Target: Sushi domain-containing protein, from Euteleostomi (the sequence may be one domain of it).

Target sequence: MYCTDPGEVEHSTRLISDPVLLVGTTIQYTCNPGFVLEGSSLLTCYSRETGTPIWTSRLPHCVSEESLACDNPGLPENGYQILYKRLYLPGESLTFMCYEGFELMGEVTIKCILGQPSHWSGPLPICKGQSSHRH

Starting binder, a minibinder: SERRRRRERELRRLRKTVQAYIRELQEMERRVRRAMRESRSAEESSKLSYVYKVLSKEADILYNVLIELSKALRAVLRERR

The predicted pose of the binder on its target:
């Protein structure tokens, strides 16, 4: 008893434990650099009471890391970013600073939140000028 | 001085303009990425990948311009009387 080859996954490599694909065979998928695996990375051939053996899961997909990323949101007026990156993966944070003489209003740090599309947890902060004016 | 305040205004305007260009490039990158993902032709996907690389390089260049404009603005702000 053996399974049918479930196929290759674009932007991946795979390791097959037994090329005959007997019951008990495993296939491990690994995405190429720059891609993230969506779904199950390990498929196991198992026996059913009736019919041919089947795999434990559907094929995974390899999605580009950049398609899941947040774009760099730019700089606030009179402020800058602590660490520049063009793209931020979900879960990564971005921290802002204001130039001397400006006070940061809002969130000093925002986080890239996974979504469709991924988005920042909040807006850019505002760097407001300090006033020496008396009331 | 008025010359110092004029330089400050000009640098702020340039910095804002460069940021707007970067936002346009980011939008183009997103559109090209989507086209690459939806493409069913290896040849088309390869050509789109080259376009994406060029857009990314242009965005990085403009980001370096933005950094230098920001340094210049910071220097003008430090020159206050």
């Amino acid at each position: 008893m053996y399974c049918t080859d479930p196929g290759e996954v674009e932007h991946s490599t795979r390791l097959i434990s037994d090329p005959v694909l007997l019951v008990g065979t495993t296939i491990q998928y690994t995405c190429n650099p720059g891609f993230v695996l969506e779904g199950s990375s390990l498929l196991t051939c198992y026996s059913r009471e009736t019919g041919t053996p089947i795999w434990t899961s559907r094929l995974p997909h390899c999605v580009s890391e950049e398609s899941l990323a947040c774009d760099n949101p730019g700089l606030p007026e009179n402020g800058y970013q602590i660490l520049y990156k063009r793209l931020y993966l979900p879960g990564e944070s971005l921290t802002f600073m204001c130039y001397e003489g400006f006070e940061l209003m809002g969130e000093v740090t925002i986080k890239c939140i996974l979504g469709q599309p991924s988005h920042w947890s909040g807006p850019l902060p505002i760097c407001k000028g300090q006033s020496s004016h008396r009331h | 001085s008025e010359r110092r305040r004029r330089r400050e205004r000009e640098l702020r305007r340039l910095r804002k303009t460069v940021q707007a260009y970067i936002r346009e490039l980011q939008e183009m990158e997103r559109r090209v990425r989507r086209a690459m993902r939806e493409s069913r032709s290896a040849e088309e996907s390869s050509k789109l990948s080259y376009v994406y690389k060029v857009l990314s390089k242009e965005a990085d260049i403009l980001y370096n311009v933005l950094i230098e404009l920001s340094k210049a603005l910071r220097a003008v702000l430090r020159e206050r009387r």

The structures and the binding effects below were all computed, not measured, and any of them could be wrong.

### Step 1: R33K + R37K

Both replacements sat on the binder's first helix and exchanged one positively charged side chain for another. In the parent, here the starting binder, Arg33 formed a salt bridge with the target's Asp71, while Arg37 only grazed the target's Ser67.

R33K + R37K, binder against the target: a large predicted regression from the parent, which was kept. The model no longer settled on a placement for the binder, so no new contacts could be read. Charge was conserved at both positions, so charge alone does not explain the loss. Arginine's larger, more hydrogen-bond-rich head group may have mattered, but the two positions were not separated.

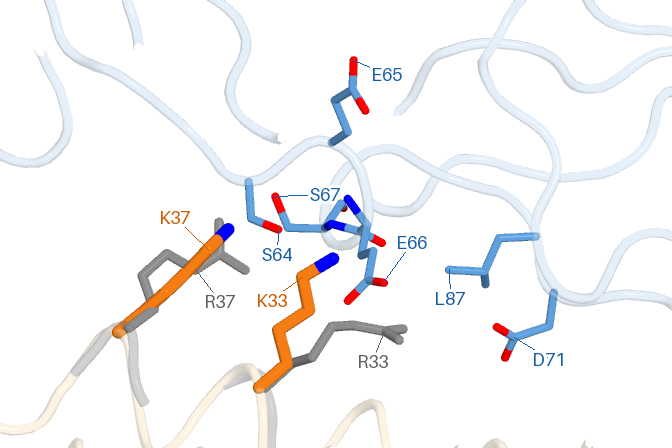
R33K and R37K on the binder, old side chains gray and new ones orange, with the target's Ser64, Glu65, Glu66, Ser67, Asp71 and Leu87 in blue; the variant is laid onto the earlier design's pose. Here and below, any dashes link polar atoms that lie close in one sampled model; only those that persist from model to model count as bonds in the text.

### Step 2: Q19F + L73F

Gln19, on the first helix, packed against the target's Leu75 and made a side-chain hydrogen bond to that residue's backbone. Leu73, on the second helix, packed against the target's Tyr99. Each was replaced by phenylalanine.

Scored the Q19F + L73F variant; predicted verdict strongly detrimental, and the parent stayed. No dependable pose emerged from which to read new contacts. Phenylalanine cannot make the hydrogen bond that Gln19 had made, and it is bulkier than leucine at position 73. Either change may have contributed, and the pair does not show which weighed more.

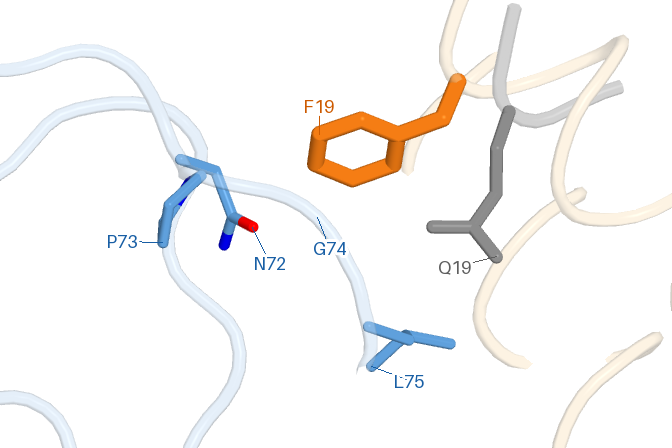
Q19F on the binder, with the target's Asn72, Pro73, Gly74 and Leu75.

### Step 3: Y52F

Tyr52, on the second helix, packed against the target's Glu66 and hydrogen-bonded to it. The replacement kept the aromatic ring and removed only the hydroxyl group.

Y52F, when placed in the parent, was predicted to shift binding to the target unfavorably, so the parent was retained. Phe52 held no lasting contact with the target. The likely reason is the missing hydroxyl: without it, the ring had no hydrogen bond to offer the charged Glu66.

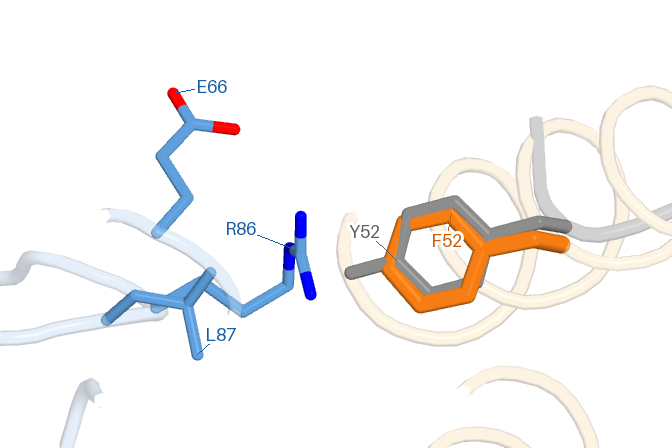
Y52F on the binder, with the target's Glu66, Arg86 and Leu87.

### Step 4: I67Q

Ile67, on the second helix, had no stable contact with the target. The replacement exchanged a branched hydrophobic side chain for a longer, polar one.

Flag on I67Q: possible affinity gain, by prediction. The variant became the new parent. Gln67 packed against the target's Tyr84. Nearby, the binder's Leu66 also packed on Tyr84, Ser70 hydrogen-bonded to it, and Ser56 packed on the target's Arg86. Some first-helix contacts disappeared in exchange: Arg12 with Glu77, Arg15 with Leu75, and Gln19 with the backbone of Leu75. The longer side chain probably helped by reaching a tyrosine that isoleucine had left untouched.

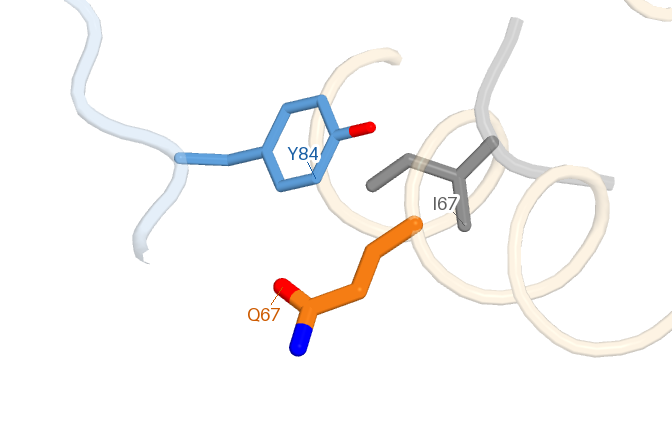
I67Q on the binder, with the target's Tyr84.

### Step 5: L66F + L73F

Both leucines lay on the second helix. In the new parent, Leu66 packed on the target's Leu75 and Tyr84, and Leu73 packed on Tyr99. Phenylalanine replaced both.

The predicted affinity of the L66F + L73F variant, set against the parent, came out far behind, and the parent was unchanged. The modelled complex lost its defined arrangement. Hydrophobic character was preserved, so the larger size of the two rings is the more likely problem, though neither position was tested alone.

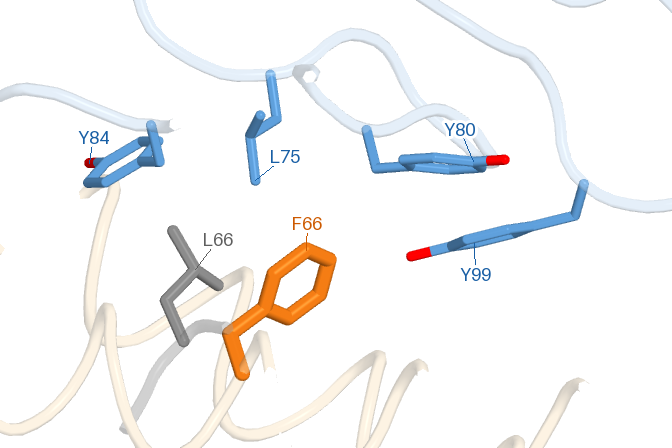
L66F on the binder, with the target's Leu75, Tyr80, Tyr84 and Tyr99.

### Step 6: R81E

Arg81 lay in the loop at the binder's C-terminal end, where it formed a salt bridge with the target's Glu100. The replacement reversed its charge.

R81E, binder against the target: no predicted change from the parent, which was kept. Glu81 now placed a negative charge close to Glu100, an arrangement that would ordinarily be unfavorable. That the prediction hardly moved suggests that this salt bridge had contributed little.

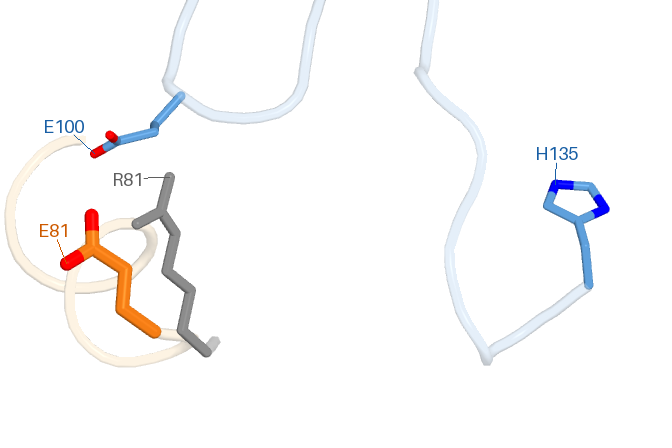
R81E on the binder, with the target's Glu100 and His135.

### Step 7: Q26E

Gln26, midway along the first helix, used its side chain to hydrogen-bond to the backbone of the target's Asn72. Glutamate is almost the same size but negatively charged.

Scored the Q26E variant; predicted verdict strongly detrimental, and the parent remained in place. Glu26 gained a salt bridge with the target's Arg86, and the binder's Lys16 gained one with Glu77, but the hydrogen bond to Asn72 was gone and Ser56 no longer packed on Arg86. An added negative charge in the neighborhood of the target's Asp71 may explain why the new salt bridges did not compensate.

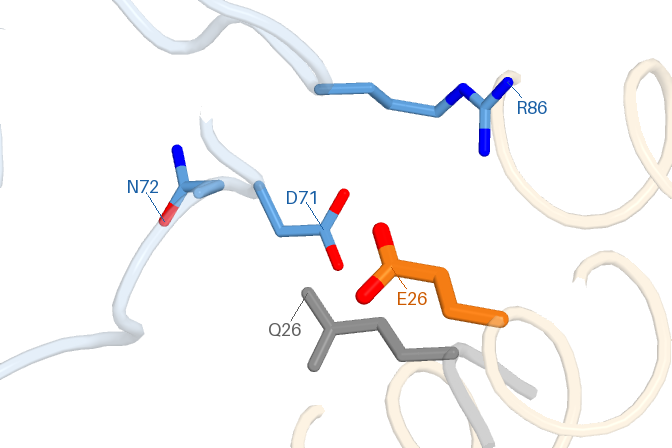
Q26E on the binder, with the target's Asp71, Asn72 and Arg86.

### Step 8: E29A + L73A

Glu29, on the first helix, formed a salt bridge with the target's Arg86. Leu73, on the second, packed on Tyr99. Alanine replaced both, cutting each side chain back to a methyl group.

E29A + L73A, when placed in the parent, was predicted to shift binding to the target very unfavorably, and the parent was not updated. The model gave no reliable pose. The variant had lost both a charge partner for Arg86 and hydrophobic bulk against Tyr99, and the result does not divide the blame between them.

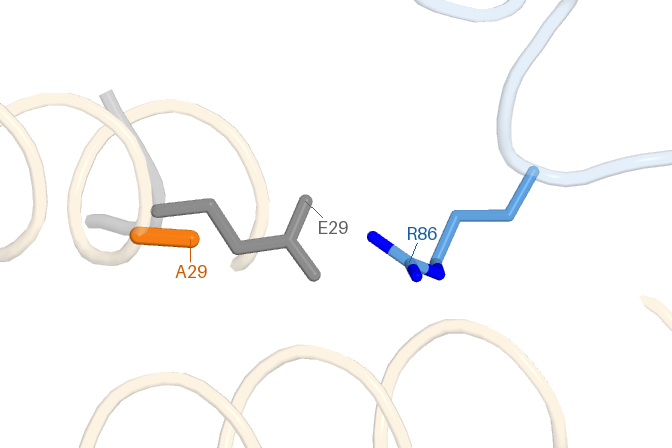
E29A on the binder, with the target's Arg86; the variant is laid onto the earlier design's pose.

### Step 9: R15I

Arg15, on the first helix, made a side-chain hydrogen bond to the backbone of the target's Gly79 and packed on Tyr99. Isoleucine is shorter, uncharged and unable to form that bond.

Flag on R15I: possible no-op for predicted affinity. The parent was kept. Ile15 made only slight contact with Tyr99, and two second-helix contacts were lost: Leu66 with Leu75, and a hydrogen bond from the backbone of Ser70 to Tyr99. In return, Lys16 formed a salt bridge with Glu77, and Gln67 hydrogen-bonded to the backbones of Ile82 and Tyr84. These gains may have offset the losses.

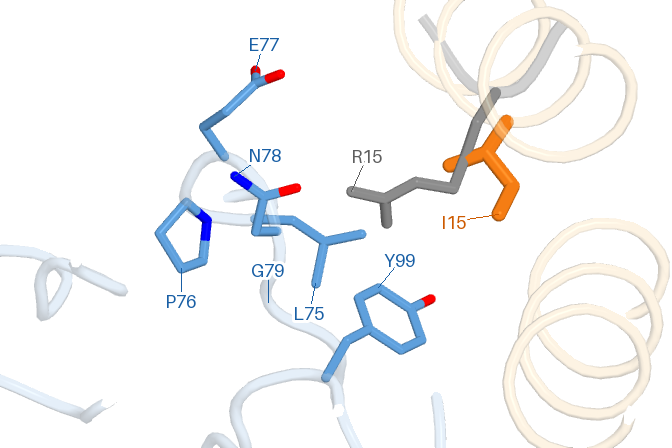
R15I on the binder, with the target's Leu75, Pro76, Glu77, Asn78, Gly79 and Tyr99.

### Step 10: R23F + R74F

Arg23, on the first helix, had no stable contact with the target in the parent. Arg74, on the second, packed on the target's Tyr80 and Tyr99. Both became phenylalanine.

The predicted affinity of the R23F + R74F variant, set against the parent, came out far behind, so the parent stood. Phe23 still touched nothing consistently, and Phe74 kept Tyr99 but lost Tyr80. Gln19 regained its hydrogen bond to the backbone of Leu75, while Ser56 lost its contacts with Arg86. These shifts do not fully account for so large a drop. The removal of two positive charges may have played a part.

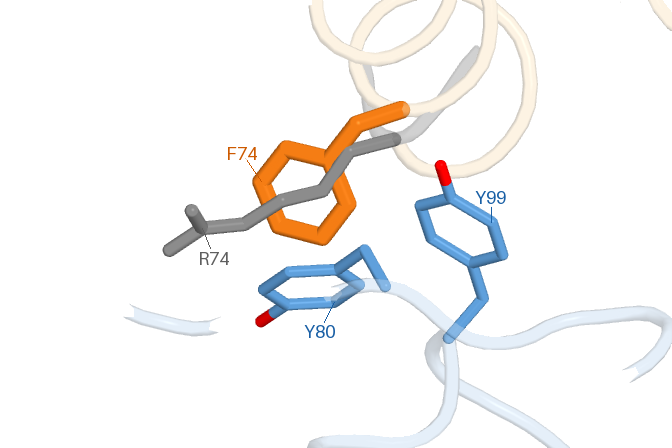
R74F on the binder, with the target's Tyr80 and Tyr99.

### Step 11: R33Q + D60E

Arg33, on the first helix, formed a salt bridge with the target's Asp71, and Asp60, on the second, formed one with Arg86. The first replacement removed a charge; the second kept the charge on a longer side chain.

R33Q + D60E, binder against the target: a large predicted regression from the parent, which was retained. No trustworthy placement was obtained. Glutamine cannot form a salt bridge with Asp71, which is a plausible cause, but the contribution of D60E remains unknown.

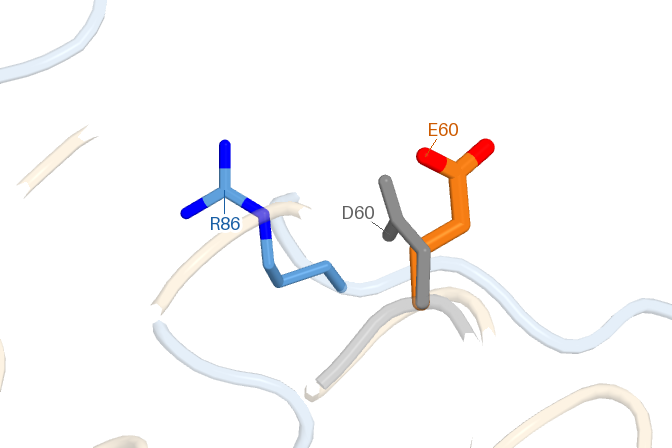
D60E on the binder, with the target's Arg86; the variant is laid onto the earlier design's pose.

### Step 12: R30Y

Arg30, on the first helix, formed another salt bridge with the target's Asp71. Tyrosine offered a bulky aromatic ring and a hydroxyl in place of the positive charge.

Scored the R30Y variant; predicted verdict strongly detrimental, and the parent was carried on. The model could not place the binder with confidence. This was a single replacement, so the loss belongs to position 30. It probably reflects the missing positive charge opposite Asp71, the bulk of the ring, or both.

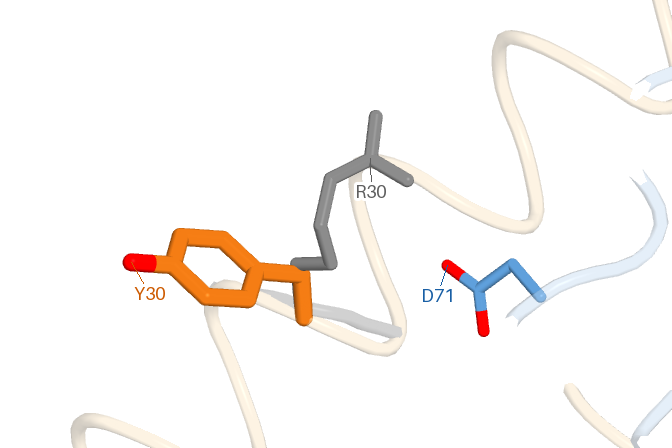
R30Y on the binder, with the target's Asp71; the variant is laid onto the earlier design's pose.

### Step 13: Y63F + K71R

Both replacements were on the second helix. Tyr63 packed on the target's Asn72, Tyr84 and Arg86, and Lys71 had no stable contact with the target. The first removed a hydroxyl; the second kept a positive charge.

Y63F + K71R, when placed in the parent, was predicted to shift binding to the target favorably, and both replacements were carried forward. Phe63 packed on the same three target residues, Arg71 still touched none, and Ser56 stopped packing on Arg86. The ring evidently sufficed for the packing at position 63, but the contacts do not show where the gain came from, or which replacement supplied it.

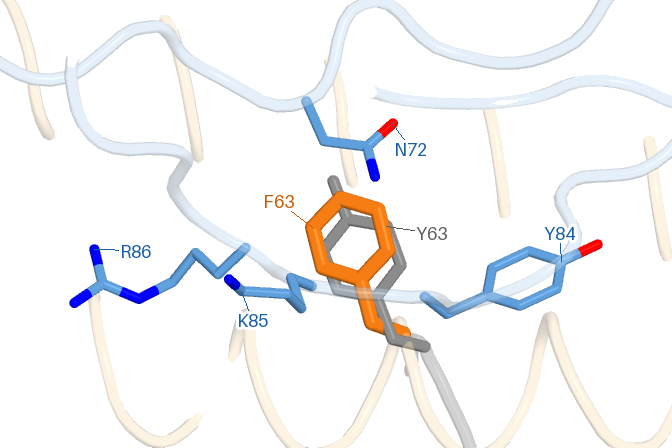
Y63F on the binder, with the target's Asn72, Tyr84, Lys85 and Arg86.

### Step 14: E29G + L73N

Glu29 still formed its salt bridge with the target's Arg86, and Leu73 still packed on Tyr99. Glycine removed the first side chain altogether, and asparagine made the second polar.

Flag on E29G + L73N: possible large affinity loss, by prediction. The parent was left as it was. Again the model found no pose firm enough to interpret. Loss of the negative charge facing Arg86 and of the hydrophobic contact with Tyr99 would both be expected to hurt, but their shares cannot be separated.

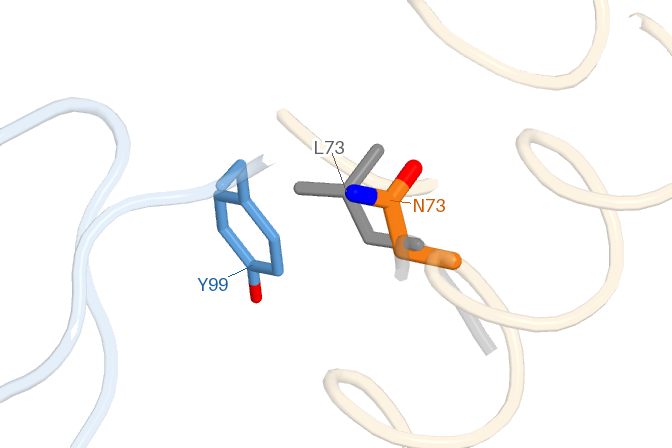
L73N on the binder, with the target's Tyr99; the variant is laid onto the earlier design's pose.

### Step 15: R30H + Q67R

Arg30, on the first helix, formed its salt bridge with the target's Asp71. Gln67, on the second, packed on Tyr84. Histidine took the first position and arginine the second.

The predicted affinity of the R30H + Q67R variant, set against the parent, came out ahead, and it became the new parent. His30 hydrogen-bonded to Asp71, and Arg67 still packed on Tyr84. Elsewhere, Gln19 hydrogen-bonded to the backbone of Leu75, and Arg33 packed on Ser67. Both new side chains thus kept their target partner, which may be why the change was tolerated, but the gain cannot be assigned to either one.

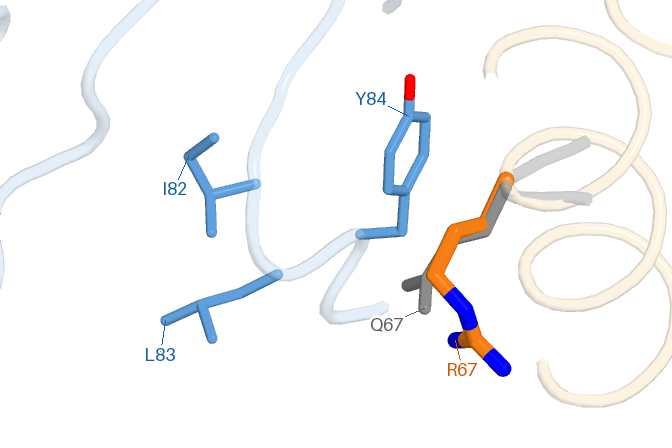
Q67R on the binder, with the target's Ile82, Leu83 and Tyr84.

### Step 16: E29R

Glu29 lay close to the target's Asp71, an unfavorable pairing of like charges, but also formed a salt bridge with Arg86. Arginine reversed the charge, which could in principle have suited Asp71.

E29R, binder against the target: a large predicted regression from the parent, which was kept. No confident arrangement survived. The likely reason is that a positive side chain cannot replace the salt bridge with Arg86 and would tend to repel it.

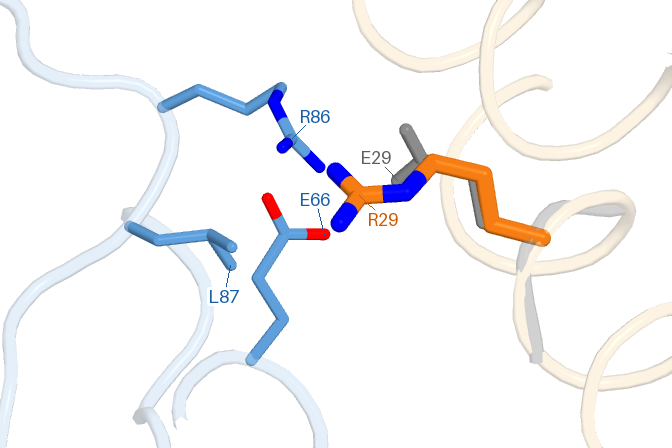
E29R on the binder, with the target's Glu66, Arg86 and Leu87; the variant is laid onto the earlier design's pose.

### Final design

The best design overall was the variant from step 15. It differed from the starting binder by R30H, Y63F, I67R and K71R, and its predicted binding was far better.

Final binder: SERRRRRERELRRLRKTVQAYIRELQEMEHRVRRAMRESRSAEESSKLSYVYKVLSKEADILFNVLRELSRALRAVLRERR

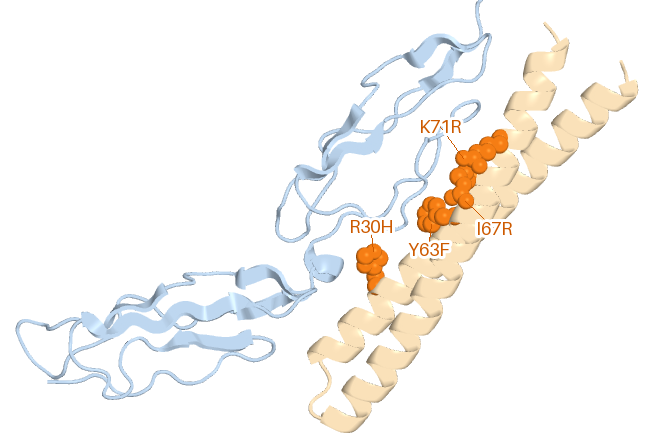
The whole final complex, target pale blue and binder pale orange, with the side chains that differ from the start as orange spheres.

### What this target wants from a binder

The predictions favor matching the target's charges locally. Near Arg86 they favor an acid at binder position 29: arginine there was far worse on its own, and alanine and glycine were far worse alongside changes at Leu73. Near Asp71 they favor arginine or histidine at position 30, not tyrosine, although histidine was tested only together with Q67R. Arginine also looks preferable at position 33, since lysine and glutamine both accompanied large losses, each with a second replacement. At position 26, neutral glutamine is favored over glutamate.

Aromatic side chains need individual treatment. Position 52 appears to need tyrosine's hydroxyl for Glu66, whereas position 63 accepted phenylalanine against Asn72, Tyr84 and Arg86. At position 67, a long polar or charged side chain that can lie against Tyr84 is favored over isoleucine.

Leucine is the safer choice at position 73, facing Tyr99: phenylalanine, alanine and asparagine all accompanied large losses, though never alone. The same caution applies to Leu66, beside Leu75 and Tyr84, and to Gln19, beside Leu75, where phenylalanine was tried only in pairs. Positions 15 and 81 seem more forgiving, as single replacements there left the prediction unchanged. What the predictions advise against most clearly is reversing the charge at position 29, adding a negative charge at position 26, or putting a bulky ring at position 30.